Binder design against a bacterial thioesterase

A tyrosine on an exposed strand marks this site on a bacterial thioesterase, offering a binder both an aromatic ring and a backbone edge. Nearby helices present a largely nonpolar surface. Every structure and binding outcome here is predicted by computation, and none is measured.

The target sequence is: MTSPNPSDATSTALGPITYRGTVYPWQCDHVGHMNVMWYVGKFDEATWQFFNLLGLTPAYLREHQRGMAAVDQHLSYLRELHPGDLVTVRSELLELKEKSVRFVHEMRADGDGGLVARCTLKAVHLDTTLRSSCAFPPELAQKARDLSGWPREG

The starting minibinder, 91 residues long, is: DDDDDFFDPESFSVRHEFEGLPGMEDVEAADIVLEDWEPLSDDTVRLYVTITATYKDGSTREREAPLEMSAEDINLNSITRKFARLLEQLR

The predicted pose of the binder on its target:
Amino acid sequence: MTSPNPSDATSTALGPITYRGTVYPWQCDHVGHMNVMWYVGKFDEATWQFFNLLGLTPAYLREHQRGMAAVDQHLSYLRELHPGDLVTVRSELLELKEKSVRFVHEMRADGDGGLVARCTLKAVHLDTTLRSSCAFPPELAQKARDLSGWPREG
Amino acid sequence: DDDDDFFDPESFSVRHEFEGLPGMEDVEAADIVLEDWEPLSDDTVRLYVTITATYKDGSTREREAPLEMSAEDINLNSITRKFARLLEQLR
Repeated sequence: MTSPNPSDATSTALGPITYRGTVYPWQCDHVGHMNVMWYVGKFDEATWQFFNLLGLTPAYLREHQRGMAAVDQHLSYLRELHPGDLVTVRSELLELKEKSVRFVHEMRADGDGGLVARCTLKAVHLDTTLRSSCAFPPELAQKARDLSGWPREG
Repeated sequence: DDDDDFFDPESFSVRHEFEGLPGMEDVEAADIVLEDWEPLSDDTVRLYVTITATYKDGSTREREAPLEMSAEDINLNSITRKFARLLEQLR
């Protein structure tokens, strides 16, 4: 019998790693704290990787005249970062609809695993030629299911 | 109850909260709302947004700023980066 460890029972780790990176001096102000823009920039990189796992790649978006627009975002900044710090972002699908997706990113410092920032988003799939929302590709639901660890249906 | 409307101002909401960031000690939050938008050209749109900073003493400051972006390249990265730049300008 393999019971979970008590520490596993207290874990709140999100899904896949969507970004790993280093804080560089040019991302910081003159006193050595990373600018808000670069927290956002690292979350942007995580979002690209998360969309890639769903099949919503930059190539797909360009080739099919599609876009993804963030219409609901909530960012929380809990801890400063300094040059040389290492961070890991993990992401998780929260909700999938026909034309939109909600998901969350958590940025943690690699040293102590502490949460430094969180970003919850809702993004809408767009037809950029028609300037309107449109349905995701049909196979996206299966990729989202695989990503979230939901049981596979035969 | 699928809210799939593109650029509906009532659907657009961005909030940044500051819970321990140096340089933002007196700022509680910044909210960004979409007031309006217009096409500029065949492939470019302009978004009209208002940024409201709420300070811990209860006071607020607001700024309106247009954002221009390609309609073909509307994506999360472009929008998110433009909003972050506007937030930095409020400092």

The binder's first strand pairs with the target strand running from V71 to that tyrosine, Y77, while its second helix lies against target V36, M37 and V40. This design begins as the current lead. Mutations always refer to the binder.

The first design carries D1Q, D3K, F6N and L21R. The aspartates make little or no contact, F6 rests on target L126, and L21 lies against target Y39, Y77 and E80. Predicted affinity is far lower, and the design is dropped. No reliable pose emerges, though replacing two nonpolar contacts with polar side chains is a plausible cause.

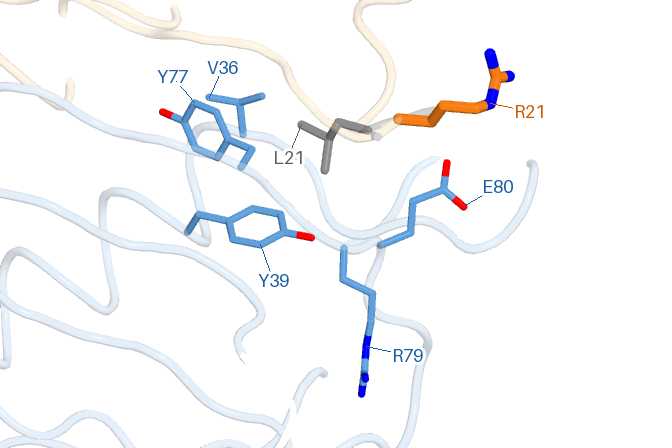
L21R is shown near target Y39, Y77 and E80, with the old side chain gray, the new one orange and target residues blue. The close-ups each come from a single predicted structure, whose polar contacts are dashed; some don't hold up in repeat predictions, and the text doesn't count them.

Next come R15S, E72Y and L76D. R15 pairs with the target strand and lies on its H74, E72 has no steady partner, and L76 sits among target T47, F51, A70 and L121. The modelled interaction gets much weaker, and the starting design stays. Again the binder cannot be placed with confidence. Burying a carboxylate in the leucine's mostly nonpolar surroundings would probably be costly.

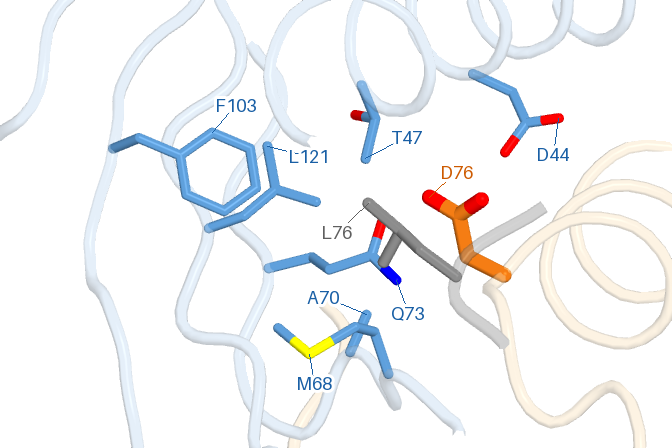
L76D is shown with target T47, A70 and L121.

D4S and P22H change an aspartate that only grazes the target and a proline resting on target H33 and E80. The pair is predicted to be neutral and is not kept. S4 hydrogen-bonds to target K122 and S133, and H22 adds a backbone bond to target E80. Exposed hydrogen bonds may gain little over bonds to water.

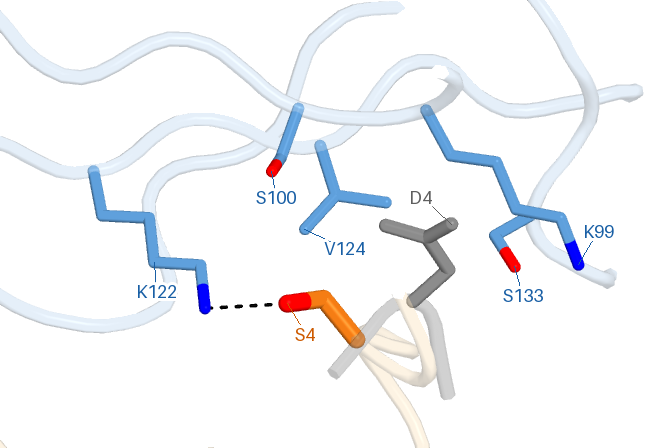
D4S is shown with target K122 and S133.

F6I, F7Y and G23S alter the phenylalanine on target L126 and two residues without steady contacts. Computed binding holds level, so the current lead stands. I6 lets go, Y7 covers target A69, V71 and L126, and S23 hydrogen-bonds to target E80. One aromatic ring seems to stand in for the other.

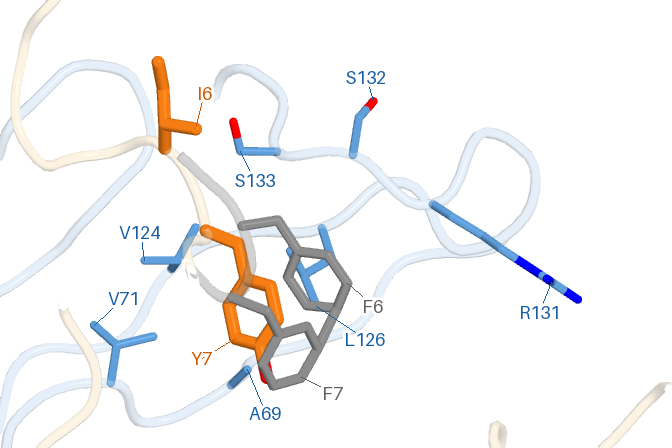
F7Y and F6I are shown by target A69, V71 and L126.

Another design combines L21M, at the leucine beside target Y39 and Y77, with N77T, at an asparagine touching target D44 and W48. Predicted affinity is about the same, and neither is adopted. Both replacements preserve the old contacts, with M21 also reaching target R79 and T77 reaching target T47, which may explain the tolerance.

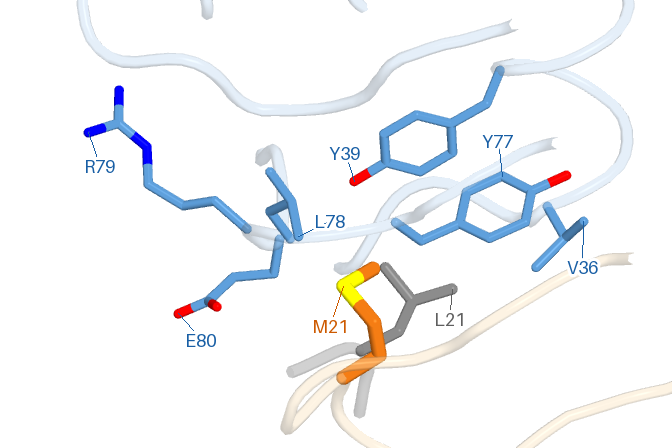
L21M is shown among target Y39, Y77, R79 and E80.

F7Y, E19P, I32V and R81W follow. F7 and I32 have no steady contacts, E19 bonds to the backbone of target Y77 and touches L78, and R81 forms a salt bridge with target D44. The set is computed to be favorable and becomes the current lead. W81 lies across target M37, W38, V40 and G41 and hydrogen-bonds to the M37 backbone. P19 rests on target Y77 and L78, binder G20 takes over the backbone pairing, and Y7 covers target A69, V71 and L126. The indole plausibly buries enough surface to repay the lost salt bridge, but it is not tested alone.

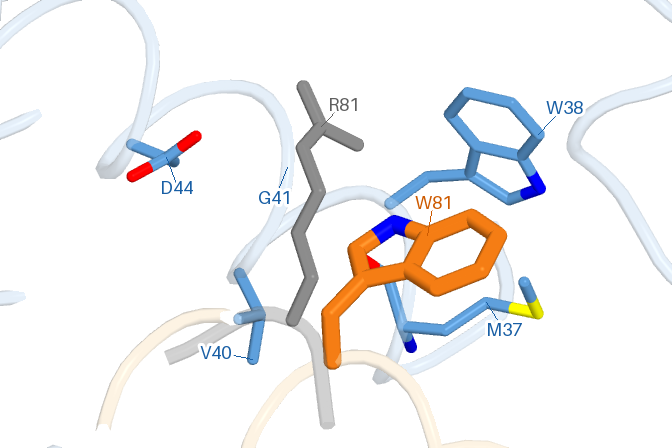
R81W is shown with target M37, W38, V40, G41 and D44.

V14E and E17Q both fall in the pairing strand, where V14 touches target Q73 and E17 bonds to target H74 and the backbone of L75 and Y77. Computed binding goes down sharply, and both are discarded. The binder adopts a different pose in which neither position has a steady contact. Losing either the strand-favoring valine or the carboxylate beside the histidine could unsettle the pairing.

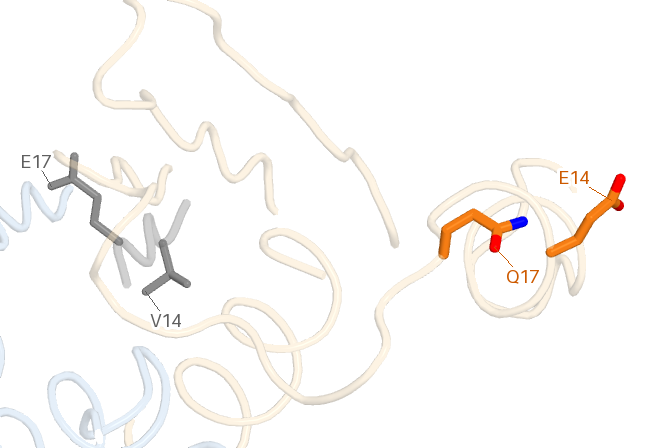
E17Q and V14E are shown with the earlier binder overlaid and no target residues drawn.

The next design has D4E, R15L, L21I and L76F. In the current lead, D4 forms salt bridges with target K97 and K122, R15 lies on target H74, L21 touches target Y77, R79 and E80, and L76 meets target A70 and V71. The combination is predicted to be strongly deleterious and is set aside. L15 and I21 keep their contacts, but E4 loses the salt bridges and F76 retains only target A70. The ring may be too bulky there.

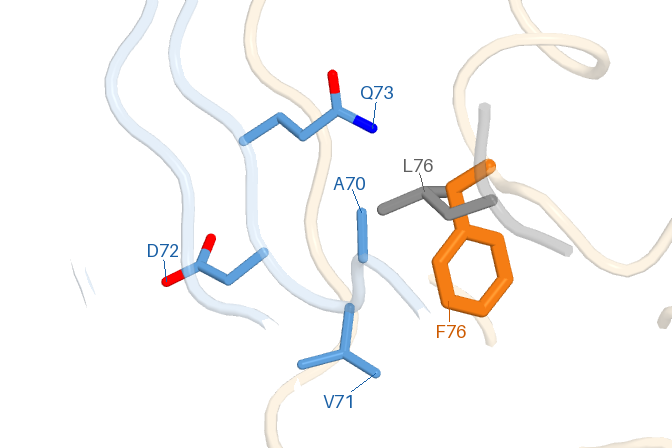
L76F is shown beside target A70 and V71.

D5S, H16F, L21K and E88L come together. D5 hydrogen-bonds to target K99, S100 and S133, H16 and L21 both touch target Y77, and E88 bonds to the backbone of target V36. The modelled interaction gets far weaker, leaving the current lead in place. F16 lies on target L75 and Y77, while K21 leaves the tyrosine and forms a salt bridge with target E80. S5 and L88 lose their hydrogen bonds, and binder W81 loses its hold on target V40 and the M37 backbone. The new charge pair apparently cannot offset these losses.

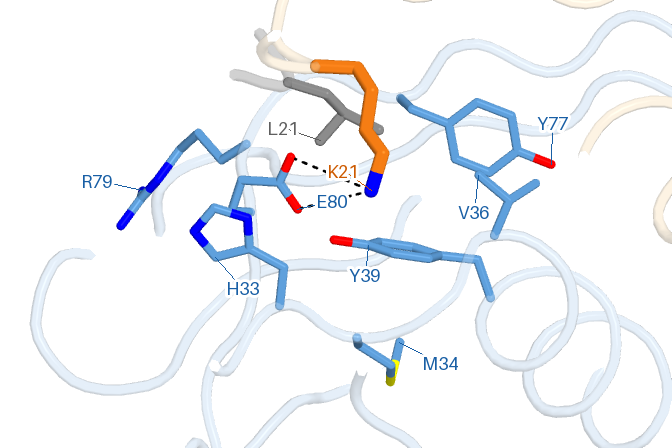
L21K is shown with target V36, Y77 and E80.

F12L, E17M, F18V and P22E change a residue brushing target V71, the glutamate bonded to target H74, a ring on target Y77 and the proline by target H33 and E80. Predicted affinity is much lower, and nothing is carried forward. Without a dependable pose the cause is uncertain, although M17 cannot reproduce the carboxylate's hydrogen bond and V18 offers less surface.

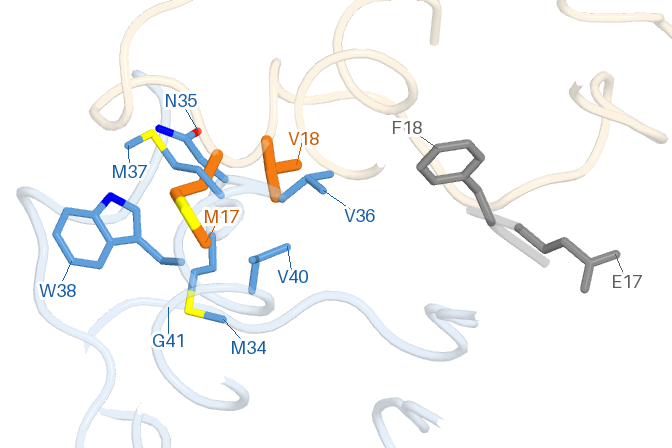
E17M and F18V are overlaid on the earlier design's pose, near target V36, M37 and V40.

G23S returns alongside L76A and L90F. Of the old residues, only L76 has steady contacts, with target A70 and V71. Computed binding goes up, making this the current lead. S23 bonds to target E80 through both backbone and side chain, A76 only skims target W48 and M68, and F90 has no steady partner. A smaller residue at 76 may let the helix settle. The serine bonds could help too, though they appeared earlier in a design with no predicted gain.

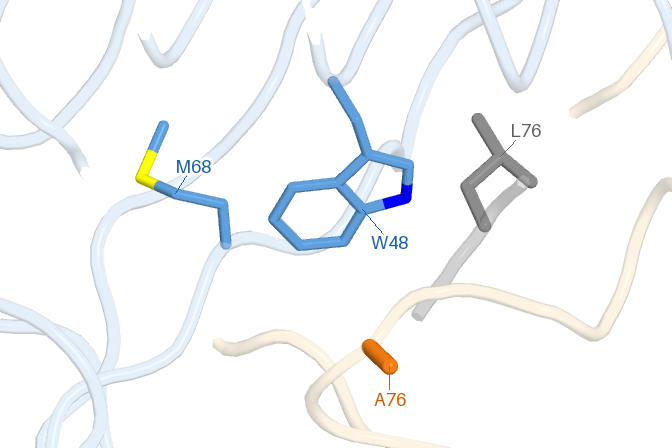
L76A is shown near target W48 and M68, with the earlier binder overlaid.

D4E, F6T and Y7F revisit the N-terminal loop, where D4 pairs with target K122, F6 covers target A69 and L126, and Y7 grazes target R131. The modelled interaction is essentially unchanged, so they are not retained. E4 makes a backbone bond to target K122, and F7 occupies the patch that T6 vacates. Again, a ring from either position seems sufficient.

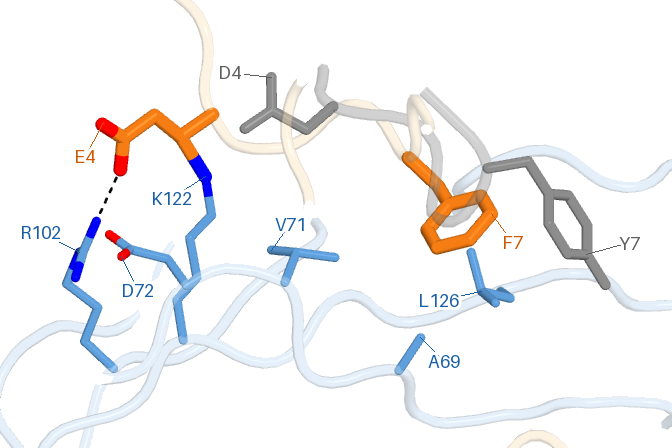
D4E and Y7F are shown with target A69, V71, K122 and L126, with the earlier binder overlaid.

E17Y, A71W, W81T and E88Q are next. E17 bonds to target H74 and the strand backbone, A71 is free, W81 rests on target W38 and V40, and E88 bonds to the backbone of target V36. The set is computed to be highly unfavorable and is dropped. The pose shifts, with W71 meeting target R131 and the other three positions disengaged. Altering strand and helix contacts together probably leaves too little to hold the original arrangement.

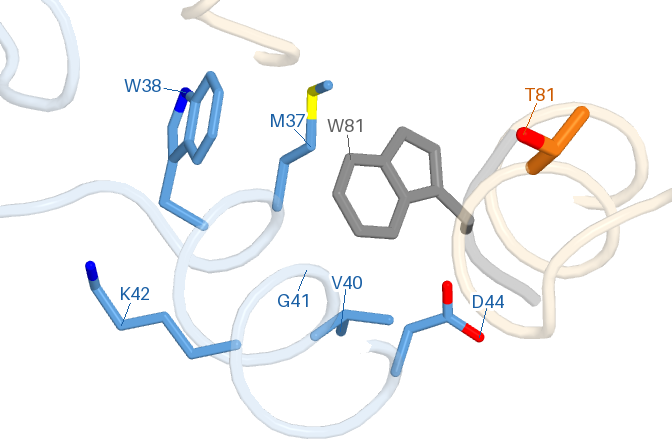
W81T is shown with target M37, W38 and V40.

D4Q, F18Y, N75V and R91Y replace the salt-bridge partner of target K122, a ring on target V36 and Y77, an asparagine skirting target M68, and the salt-bridge partner of target D29. Computed binding goes down steeply, and the current lead stays. Y18 keeps its contacts and V75 gains target W48, but both salt bridges disappear. Their combined loss may be responsible.

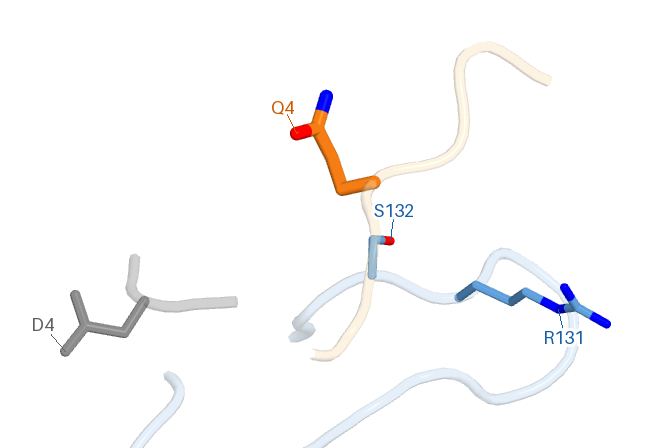
D4Q is shown near target R131 and S132, with the earlier binder overlaid.

F6L, L21Q and A76G act on the ring over target A69 and L126, the leucine against target Y77 and E80, and the alanine near target W48. Predicted affinity is lower, so they are left behind. Q21 keeps its neighbors and hydrogen-bonds to target Y39, but L6 and G76 make only glancing contact, and binder D4 loses its salt bridge. Glycine may loosen the helix, and a polar amide may suit the tyrosines less than leucine does.

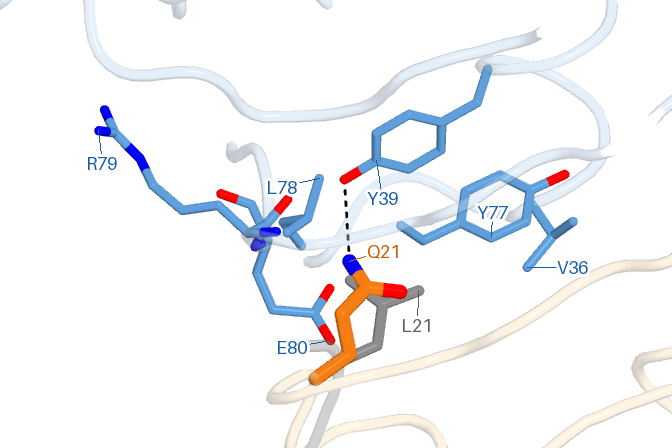
L21Q is shown with target Y39, Y77 and E80.

Y7D, R15N, N77A and R85W form another design. Y7 grazes target R131, R15 lies on target H74, N77 brushes target D44 and Q73, and R85 touches target M37. The modelled interaction gets much weaker, and the design is dropped. N15 adds a hydrogen bond to target H74, A77 meets target D44, and W85 stays on target M37. Binder D4 loses its salt bridge, but the contacts do not explain so large a fall.

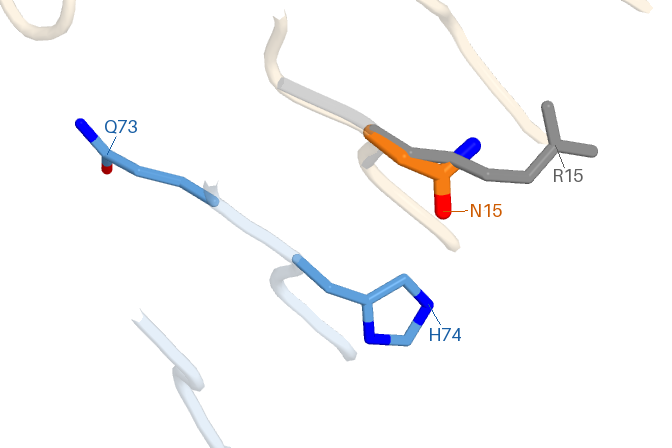
R15N is shown beside target Q73 and H74.

H16F and L21M change two neighbors of target Y77, a histidine that hydrogen-bonds to it and a leucine that lies against it. The pair is predicted to be beneficial and becomes the current lead. F16 spans target L75 and Y77, and M21 adds target Y39 to its contacts. Nonpolar cover around the tyrosine may be worth more than the lost hydrogen bond. The gain could depend on context, since each mutation appeared earlier in a design that did not improve.

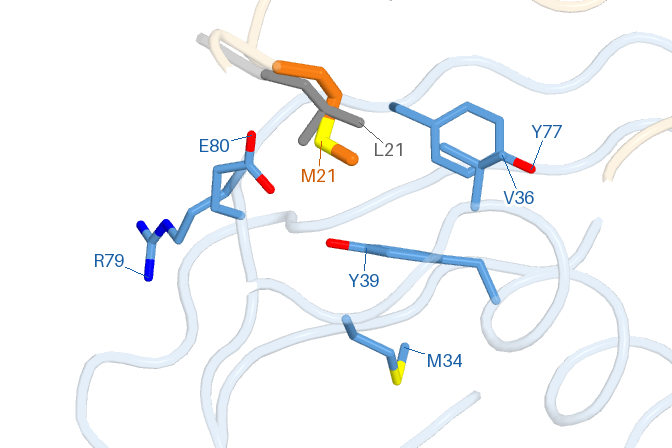
L21M is shown with target Y39, Y77 and E80.

D5M, S13T, E17D and A84Y alter an aspartate grazing target S133, a serine paired with target V71 and Q73, the glutamate on target H74, and an alanine against target V36 and M37. Predicted affinity is far lower, and the current lead is kept. D17 bonds to target H74 and S76, and Y84 adds target N35. However, T13 loses the backbone pairing with target V71, while binder D4 and F6 lose contacts with target K122, A69 and V71. The new bonds may come at the cost of fit at that end of the interface.

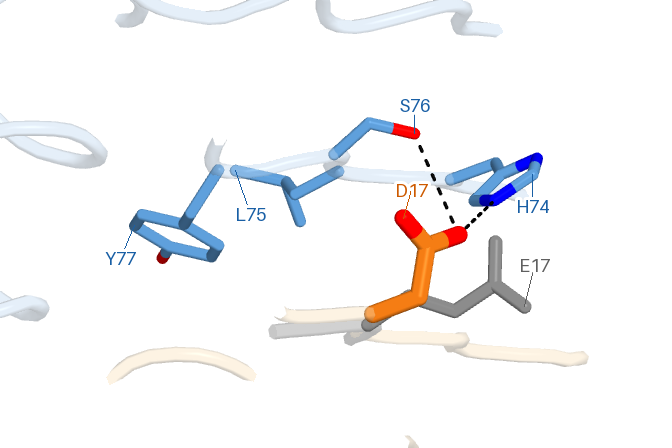
E17D is shown with target H74, L75, S76 and Y77.

The best design overall carries F7Y, H16F, E19P, L21M, G23S, I32V, L76A, R81W and L90F. Its interface is confidently modelled, and its predicted affinity is far higher than that of the start.

Its sequence is: DDDDDFYDPESFSVRFEFPGMPSMEDVEAADVVLEDWEPLSDDTVRLYVTITATYKDGSTREREAPLEMSAEDINANSITWKFARLLEQFR

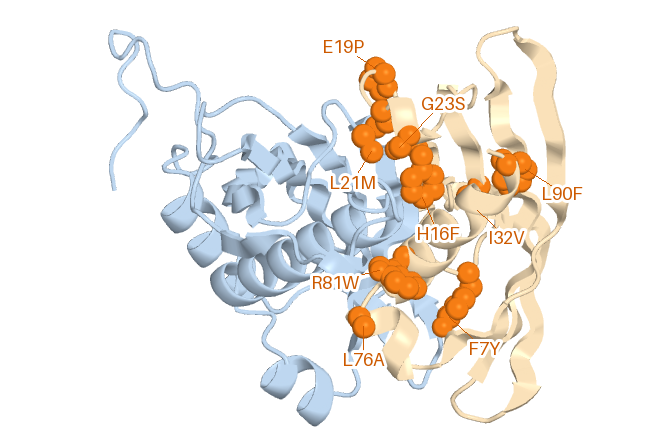
The final complex is shown with the target pale blue, the binder pale orange and side chains that differ from the start as orange spheres.

The predictions favor a binder whose residues 13 to 17 pair with the target strand from V71 to Y77, with V14 by target Q73 and R15 and E17 by target H74. Every design replacing E17 is computed to be far worse, though always with other mutations present. Around target Y77 they favor nonpolar side chains, namely F16, F18, P19 and M21, with S23 nearby to hydrogen-bond to target E80. The target's helical patch at V36, M37, W38 and V40 is best served by tryptophan at binder position 81 with alanine at 84. Target A69, V71 and L126 accept an aromatic ring from position 6 or 7, and alanine is the preferred residue at binder position 76.

The predictions argue against charged or polar residues at binder position 21, against aspartate, phenylalanine or glycine at 76, and against giving up strand pairing for extra side-chain hydrogen bonds. Because the mutations come in groups, all these preferences remain inferences.